The target is the HTH-type transcriptional regulator ybiH from Enterobacteriaceae.

Target sequence: MIMLLTQEHTVNLSKFISREQLSPTAAYQLVHEQVIDPLHTYLTRLIAAYTGCDANDTRMILHTHALLGEVLAFRLGKETILLRTGWPQFDEEKAELIYQTVTCHIDLILHGLTQRSLD

Starting minibinder: SEAKKDDKKKEKKELSEDAKKLFDILAEFFPPGNPELASLLKKVFKKLLGKDPAKQIKFVIRFLIMSALKDLFGSSDSLKKFFRDFLDDD

Folding the sequences together gives this model.
């Protein structure tokens, strides 16, 4: 099912997921079960393993969701970024800056959550 | 204690199995017309499972950023380079 969707009708899964968040259909339930839930669960378990926290804690799920939201924000907010930075367009250099920014947040989040679990 | 060592070993095995499930699913989303990316991704999965959790998180997030922004600036060549650089890195 998902392979057929990606092969025939959706070349850009990211655009489909973004659109479905606003008006979910039955197709979104399938994408959630097959892709989003495994990804979200895996990241939550990694963060919990690193920080010494419980992967089943709702708060850990929310931390994971917020981190994934940073990725989505650059997709959905591209025009705002161009206007705020003065960039004429995105390119590989700008993408690297975005990755470095998100990586900085990952390091800060992991450090902060580890310190709180030790308290 | 031996019980504590067994718990850590079980935890690592469970996380590795979760990673395998996710990467099998992600490999199914690459278009059939790009078998080089699918092959590279399988090799990346094997190496990534040996990395600590923070490195796994950063890799997945970078992959998601590149995928989400692909139609803005990138090409499949950028993803291929990312995978190849990761495989060549110690």
């Amino acid at each position: 099912m998902i392979m057929l969707l990606t092969q025939e009708h959706t070349v850009n899964l990211s655009k489909f997921i973004s659109r479905e968040q606003l008006s979910p259909t039955a197709a979104y339930q399938l994408v959630h079960e097959q892709v989003i839930d495994p990804l979200h669960t895996y990241l939550t378990r990694l963060i919990a393993a690193y920080t010494g926290c419980d992967a089943n804690d709702t708060r850990m799920i929310l931390h994971t969701h917020a981190l994934l939201g940073e990725v989505l924000a650059f997709r959905l907010g591209k025009e705002t970024i161009l206007l705020r930075t003065g960039w004429p367009q995105f390119d590989e250099e700008k993408a690297e800056l975005i990755y470095q920014t998100v990586t900085c947040h990952i390091d800060l989040i992991l450090h902060g959550l580890t310190q709180r679990s030790l308290d | 204690s031996e019980a504590k060592k067994d718990d850590k070993k079980k935890e690592k095995k469970e996380l590795s199995e979760d990673a395998k499930k996710l990467f099998d699913i992600l490999a199914e989303f690459f278009p059939p017309g790009n078998p080089e990316l699918a092959s590279l991704l399988k090799k990346v999965f094997k190496k990534l499972l040996g990395k600590d959790p923070a490195k796994q998180i950063k890799f997945v997030i970078r992959f998601l950023i590149m995928s989400a922004l692909k139609d803005l600036f990138g090409s499949s060549d950028s993803l291929k380079k990312f995978f190849r650089d990761f495989l060549d890195d110690d």

All structures, and all verdicts on whether a change strengthens, weakens or preserves binding, are computed rather than measured.

## Variant 1

What does p.Gln56Phe/p.Leu69Phe/p.Asp71Phe, in the binder's helix 3, do?

It is expected to reduce affinity greatly, so the starting design remains the current lead. Originally, Gln56 hydrogen-bonds to target Tyr42, Leu69 grazes target Phe74, and Asp71 forms a salt bridge with target Arg75. Phenylalanine can supply neither polar link, a possible cause, though the variant cannot be placed reliably.

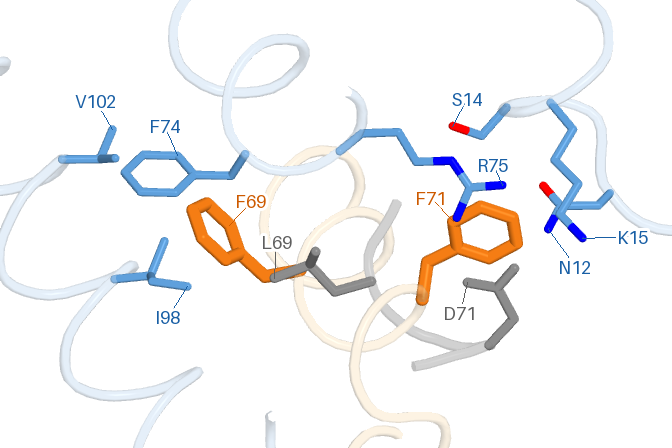
Changes p.Leu69Phe/p.Asp71Phe overlaid on the earlier pose, with old side chains gray, new ones orange, and target residues including Phe74 and Arg75 blue. Only one of the repeated predictions is pictured each time, with dashes for its possible hydrogen bonds; only those that persist from model to model count as bonds in the text.

## Variant 2

How does p.Leu22Glu/p.Lys58Arg fare?

The pair is predicted to be harmful. In helix 1, Leu22 rests against target Pro38, Leu39 and Tyr42, whereas glutamate finds no lasting partner, probably because charge suits this greasy patch poorly. In helix 3, Arg58 keeps lysine's salt bridge to target Asp107 but loses target Ile106.

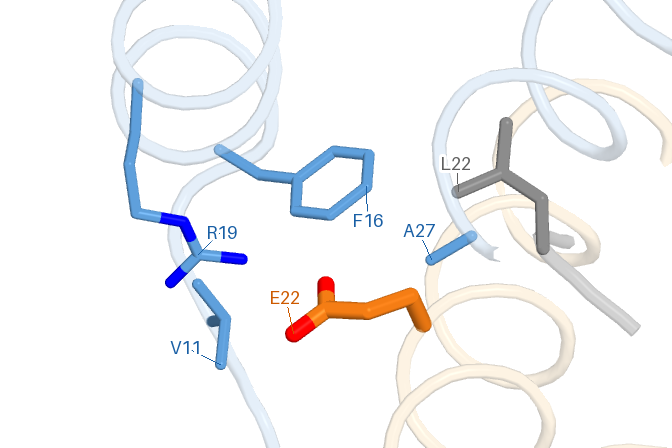
Change p.Leu22Glu with target Val11, Phe16 and Arg19, the old binder overlaid on the new pose.

## Variant 3

What follows from p.Phe29Met/p.Gln56Leu/p.Ile61Glu?

Affinity is expected to fall. Ile61, in helix 3, nestles against target Leu67, Val71 and Ile106; glutamate retains only the last, and burying its charge is probably costly. Leu56 also forfeits the hydrogen bond to target Tyr42, while Met29 trades target Thr6 and Leu13 for Leu39.

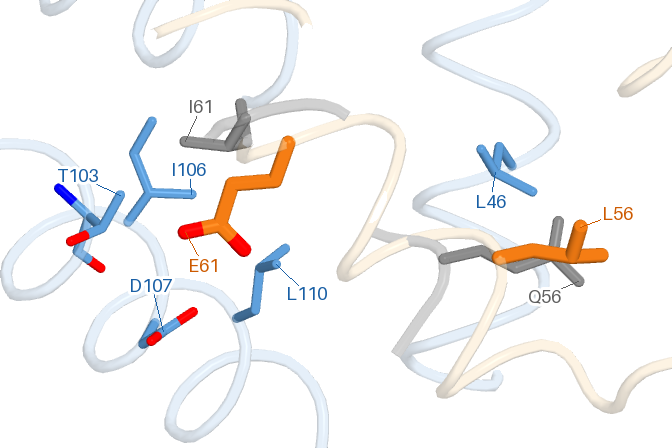
Changes p.Gln56Leu/p.Ile61Glu with target Leu46 and Ile106, the old binder overlaid on the new pose.

## Variant 4

What is the effect of p.Phe29Asn/p.Phe73Leu?

It is expected to enhance affinity, and this variant becomes the current lead. In helix 1, Asn29 keeps only target Val35, while the binder's neighboring Phe30 settles onto target Leu13 and Val35. In helix 3, Leu73 preserves contact with target Phe90 and Asp91 and adds Glu92 and Ala95. Smaller side chains may allow a closer fit, but neither change is tested alone.

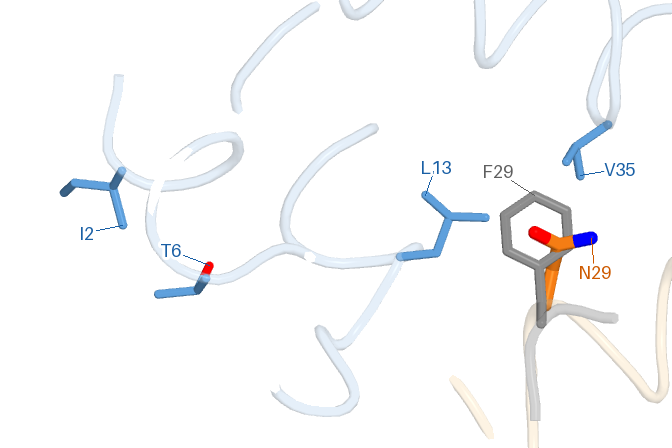
Change p.Phe29Asn with target Thr6, Leu13 and Val35.

## Variant 5

Does p.Glu14Ile/p.Lys58Phe help or hurt?

It is predicted to be very harmful. Position 14, in helix 1, only brushes target Arg45 before and after. Phe58 exchanges the salt bridge to target Asp107 for packing across target Thr103, Ile106, Asp107 and Leu110. Elsewhere, binder Leu69 leaves target Arg75 and Phe90. These contacts do not clearly explain so large a drop.

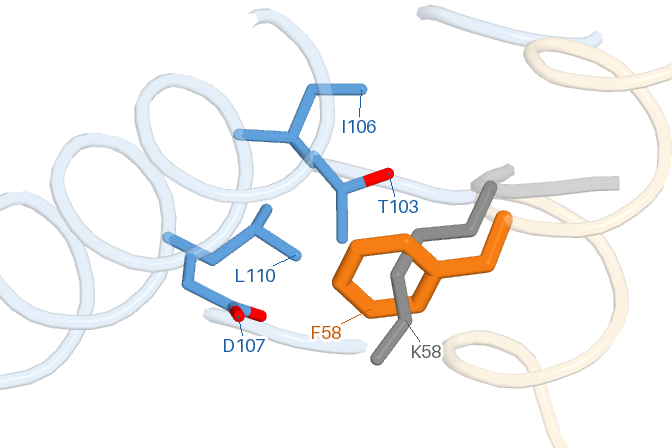
Change p.Lys58Phe with target Thr103, Ile106, Asp107 and Leu110.

## Variant 6

How does p.Ala3Phe/p.Asn34Asp/p.Ile61Leu compare with the current lead?

Reduced affinity is expected. Binder positions 3, in helix 1, and 34, in a loop, make no lasting target contact either way. Leu61 holds target Ile106 but releases Leu67 and Val71, suggesting that this hydrophobic site is sensitive to where a side chain branches.

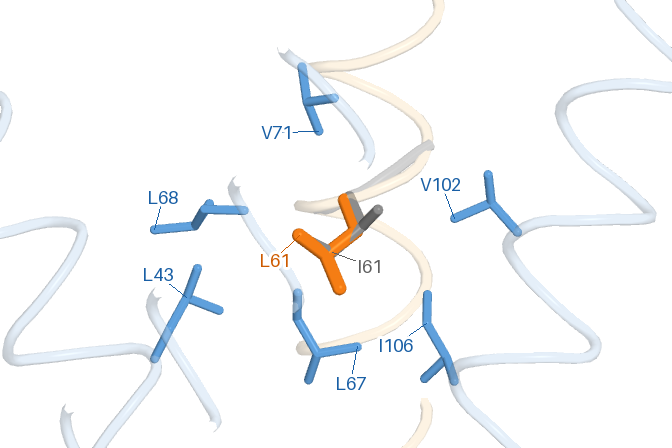
Change p.Ile61Leu with target Leu67, Val71 and Ile106.

## Variant 7

What happens with p.Gln56Ser/p.Lys58Ala/p.Leu69Phe?

A large loss of affinity is predicted. Ser56 and Ala58 give up the hydrogen bond to target Tyr42 and the salt bridge to target Asp107, respectively, and seem too short to offer packing instead. Phe69 stays on target Phe90 while swapping Arg75 for Phe74 and Lys78.

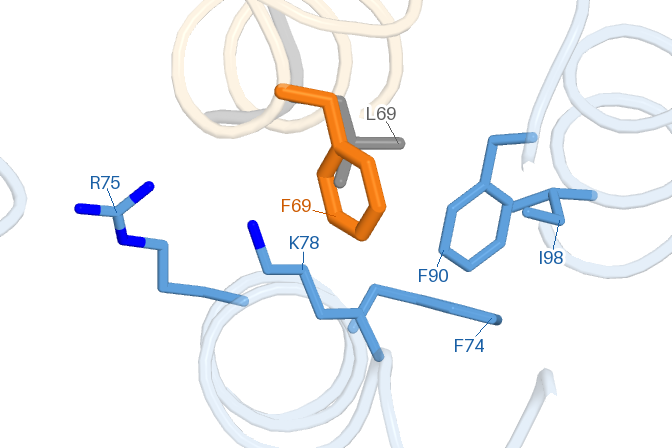
Change p.Leu69Phe with target Phe74, Lys78 and Phe90.

## Variant 8

Where does p.Ala54Pro/p.Lys58Gln leave the design?

Its expected affinity is sharply reduced. Pro54 touches target Tyr50 as alanine does, though proline may strain helix 3. Gln58 replaces the salt bridge to target Asp107 with a hydrogen bond and loses the packing against target Thr103 and Ile106, which a polar link alone may not repay.

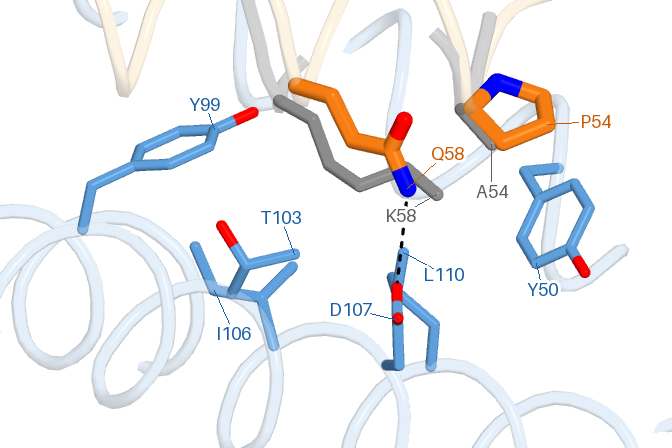
Changes p.Ala54Pro/p.Lys58Gln with target Tyr50, Thr103 and Asp107.

## Variant 9

What comes of p.Ile61Ser/p.Ile65Val, both in helix 3?

The combination is predicted to be harmful. Small, polar Ser61 merely skims target Leu67, Val71 and Ile106, probably leaving the space isoleucine occupies underfilled. Val65 keeps target Val71 and Tyr99 but here loses Val102; its share of the result is unclear.

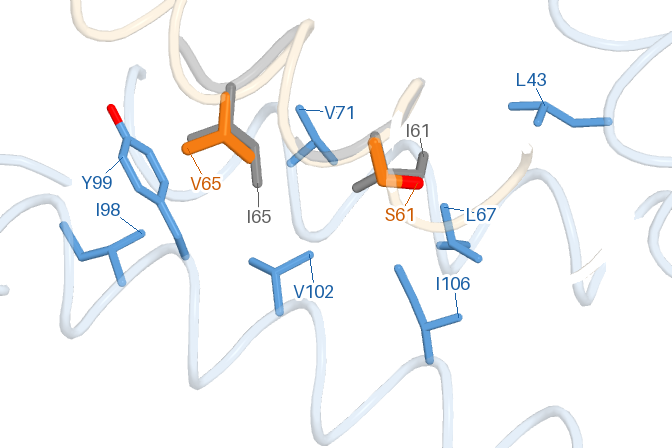
Changes p.Ile61Ser/p.Ile65Val with target Leu67, Val71, Tyr99 and Val102.

## Variant 10

How does p.Asp71His/p.Ser75Met/p.Asp77Asn affect binding?

It is expected to reduce affinity. His71 substitutes a hydrogen bond to target Lys78 for the salt bridge to target Arg75. The binder's loop residue Ser75 and the backbone of Asp77, in helix 4, hydrogen-bond to target Glu92, and neither replacement does. This charged stretch of the target may prefer its earlier polar partners.

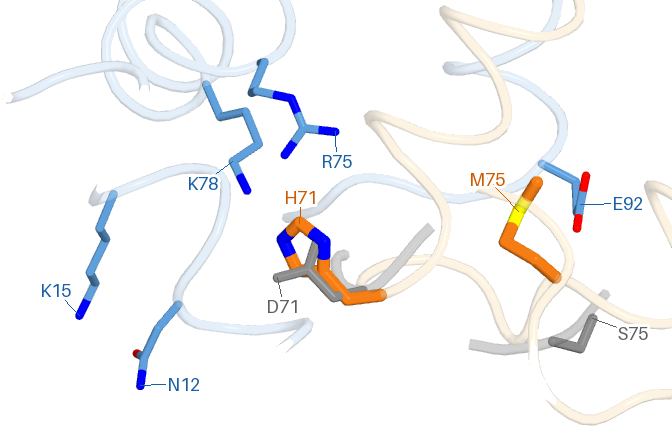
Changes p.Asp71His/p.Ser75Met with target Arg75, Lys78 and Glu92.

## Variant 11

What does p.Ala68Tyr/p.Leu69Met/p.Asp71Lys do in helix 3?

The prediction is that it does harm. In the current lead, these positions engage target Arg75 through a backbone hydrogen bond, packing and a salt bridge, respectively. Tyr68 now just leans on it, Met69 shifts toward target Ala95 and Tyr99, and Lys71 hydrogen-bonds to target Asn12. A positive charge near the arginine is plausibly unwelcome.

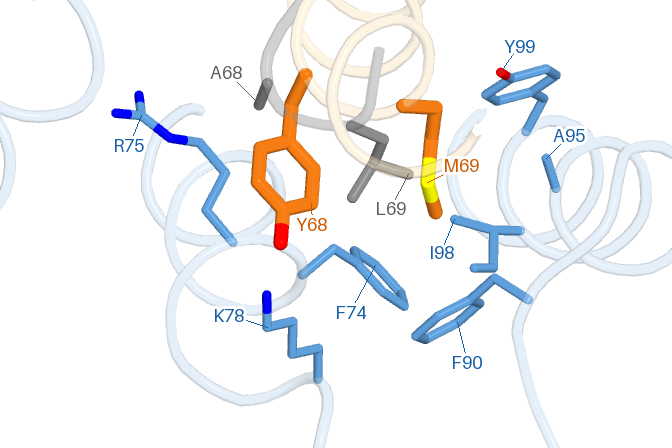
Changes p.Ala68Tyr/p.Leu69Met with target Arg75, Phe90 and Tyr99.

## Variant 12

How does p.Glu11Gln/p.Asn29Leu/p.Arg62Glu turn out?

It is expected to reduce affinity substantially. Arg62, in helix 3, pairs with target Glu96; glutamate breaks that salt bridge and may be repelled, despite a new hydrogen bond to target Thr103. In helix 1, Gln11 loses a faint touch on target Arg45, and Leu29 adds target Ile2. Binder Phe30 also lets go of target Leu13 and Val35.

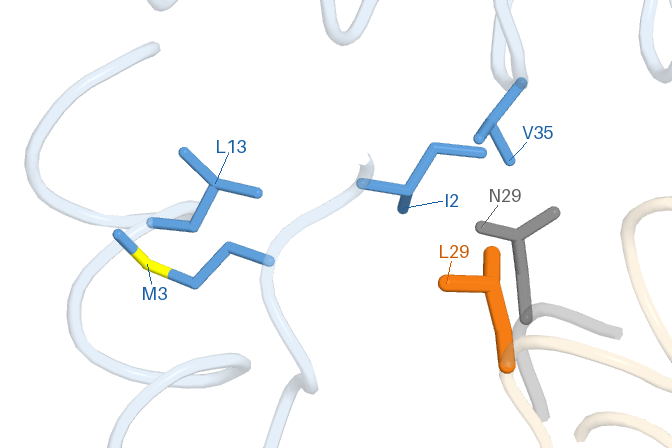
Change p.Asn29Leu with target Ile2, Leu13 and Val35.

## Variant 13

Is p.Leu22Phe/p.Asp77Pro helpful, harmless or harmful?

It is predicted to be harmful. Phe22 meets the same target residues as leucine, Leu39 and Tyr42, so its bulk wins no new partner. Pro77 loses the backbone hydrogen bond to target Glu92, consistent with proline having no amide hydrogen to donate.

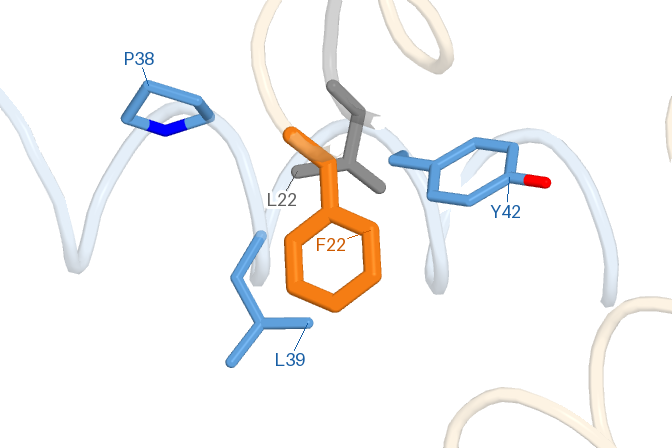
Change p.Leu22Phe with target Pro38, Leu39 and Tyr42.

## Variant 14

What results from p.Ile25Val/p.Asn29Lys/p.Ile61Leu?

Predicted affinity declines. In helix 1, the shorter Val25 keeps target Val35 but misses Pro38, while Lys29 adds target Leu13. Leu61 again loses target Leu67 and Val71, supporting a preference for isoleucine's shape without isolating it.

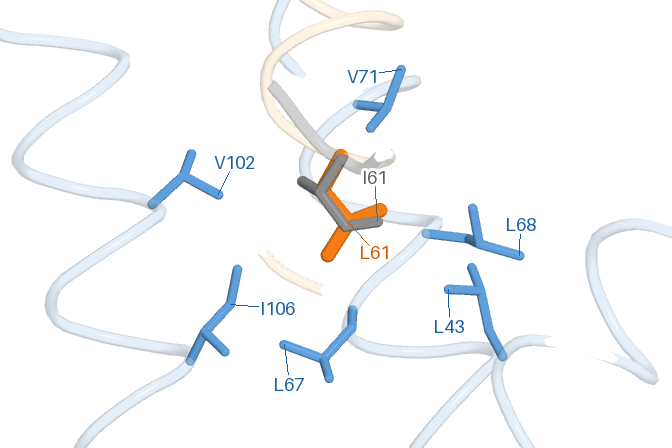
Change p.Ile61Leu with target Leu43, Leu67, Val71 and Ile106.

## Variant 15

How does p.Leu22Val/p.Lys58Phe/p.Ile65Val fare?

It is predicted to be helpful and becomes the current lead. Val22 adds target Pro38 to Leu39 and Tyr42, and Val65 retains target Val71, Tyr99 and Val102. Phe58 gives up the salt bridge but lies across target Thr103, Ile106 and Asp107.

Both Phe58 and Val65 appear in earlier rejected variants, so their effects may depend on the accompanying changes. Compact valines might help the ring fit, but no single change can take the credit.

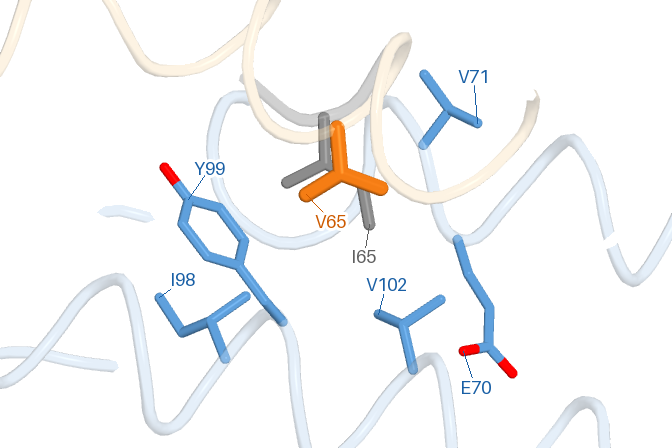
Change p.Ile65Val with target Val71, Tyr99 and Val102.

## Variant 16

What is the effect of p.Glu28Asp/p.Phe58His/p.Leu64Ala?

A steep reduction in affinity is expected. Leu64, in helix 3, spans target Leu39 and Val71; alanine reaches only the latter, possibly opening a hydrophobic gap. The more polar His58 keeps target Thr103 and Ile106 and hydrogen-bonds to Asp107. Binder position 28, in helix 1, stays peripheral.

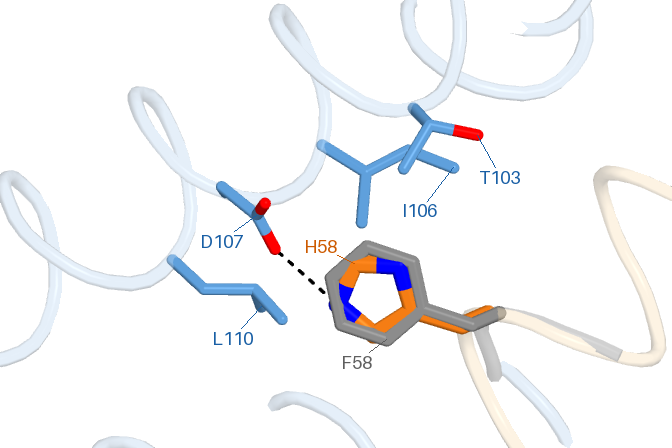
Change p.Phe58His with target Thr103, Ile106 and Asp107.

## Variant 17

What happens with p.Phe23His/p.Glu28Gln/p.Phe30Ala?

The set is predicted to be very harmful. Ala30 loses the loop's hold on target Leu13, while His23 and Gln28, in helix 1, lose glancing contacts with target Tyr42 and Met3. The binder also shifts on the target, suggesting that the aromatic rings help position it.

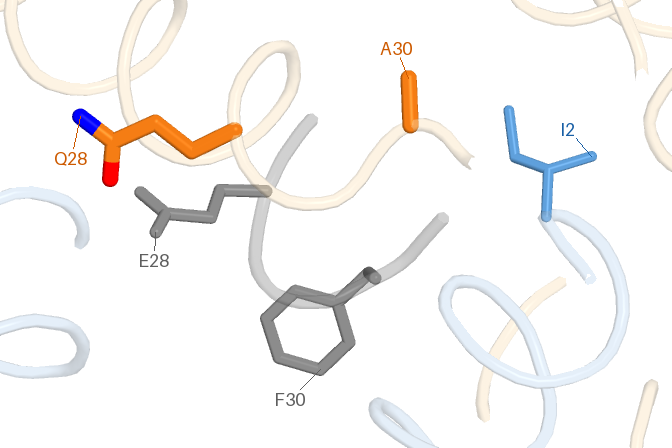
Changes p.Glu28Gln/p.Phe30Ala with target Ile2, the old binder overlaid on the new pose.

## Variant 18

Does p.Gln56Glu/p.Phe58Glu help or hurt?

It is expected to reduce affinity greatly. Glu56 preserves glutamine's contacts with target Tyr42 and Leu46, but Glu58 abandons target Thr103, Ile106 and Asp107, plausibly repelled by that aspartate. The salt bridge from binder Arg62 to target Glu96 disappears too.

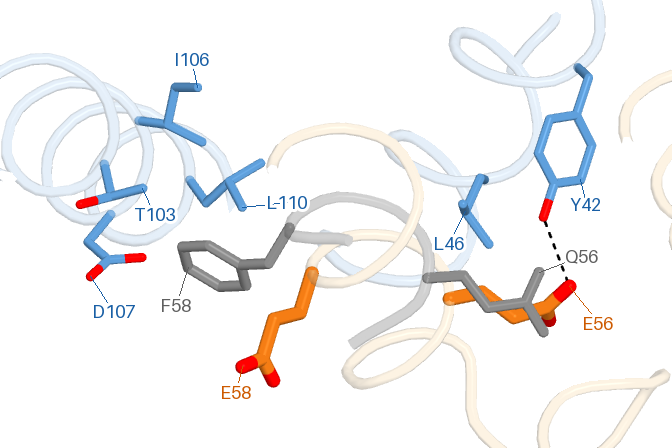
Changes p.Gln56Glu/p.Phe58Glu with target Tyr42, Leu46, Ile106 and Asp107.

## Variant 19

What follows from p.Met66Ile/p.Ser67Leu/p.Asp71Gln, in helix 3?

Considerable harm is predicted. Ile66 loses methionine's contact with target Tyr99, and position 67 has no lasting target partner either way. Neutral Gln71 hydrogen-bonds to target Asn12, probably a poor substitute for the salt bridge to target Arg75.

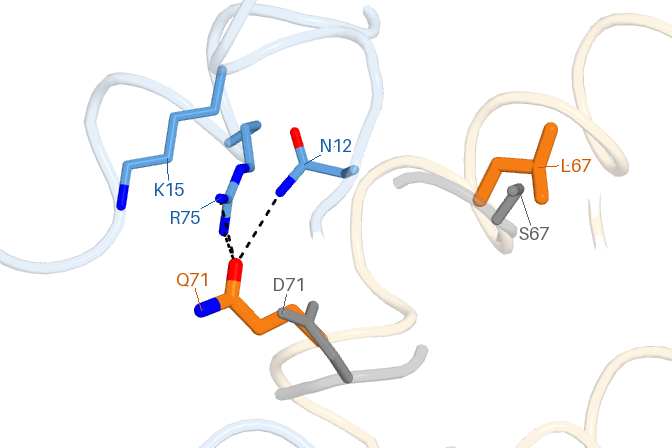
Changes p.Ser67Leu/p.Asp71Gln with target Asn12, Lys15 and Arg75.

## The resulting design

Variant 15 is the best overall. It carries p.Leu22Val/p.Phe29Asn/p.Lys58Phe/p.Ile65Val/p.Phe73Leu, which together are expected to enhance affinity greatly over the start.

Final sequence: SEAKKDDKKKEKKELSEDAKKVFDILAENFPPGNPELASLLKKVFKKLLGKDPAKQIFFVIRFLVMSALKDLLGSSDSLKKFFRDFLDDD

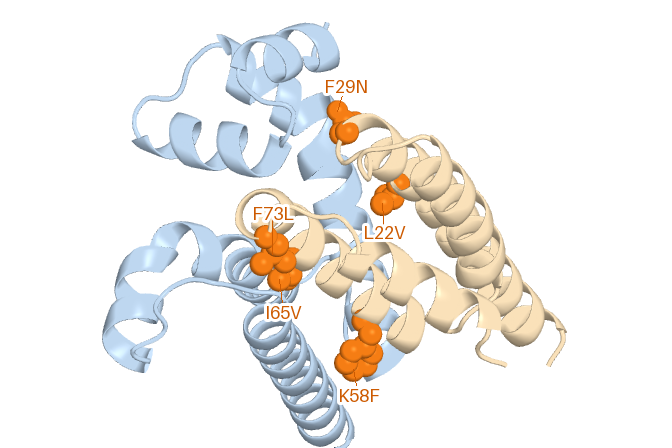
The whole final complex, with the target pale blue, the binder pale orange and side chains that differ from the start as orange spheres.

## What this target wants

The predictions favor a hydrophobic core on the binder's helix 3: Ile57 against target Leu46, Ile47 and Leu110; isoleucine at 61 against target Ile106; Leu64 across target Leu39 and Val71; and valine or isoleucine at 65 against target Val71, Tyr99 and Val102. Position 58 appears to need packing on target Thr103 and Ile106, from lysine or, in some combinations, phenylalanine. Flanking this core are an aliphatic residue at 22 on target Leu39 and Tyr42, Phe30 on target Leu13, and Leu73 on target Phe90 and Ala95.

They also favor matched polar partners: binder Gln56 with target Tyr42, positive Arg62 with target Glu96, negative Asp71 with target Arg75, and Ser75 with target Glu92.

Because every variant combines changes, the cautions are inferences. The predictions disfavor glutamate at binder positions 22, 58, 61 and 62, alanine at 30, 58 and 64, proline at 54 and 77, and every tested replacement of Gln56, Ile61 or Asp71.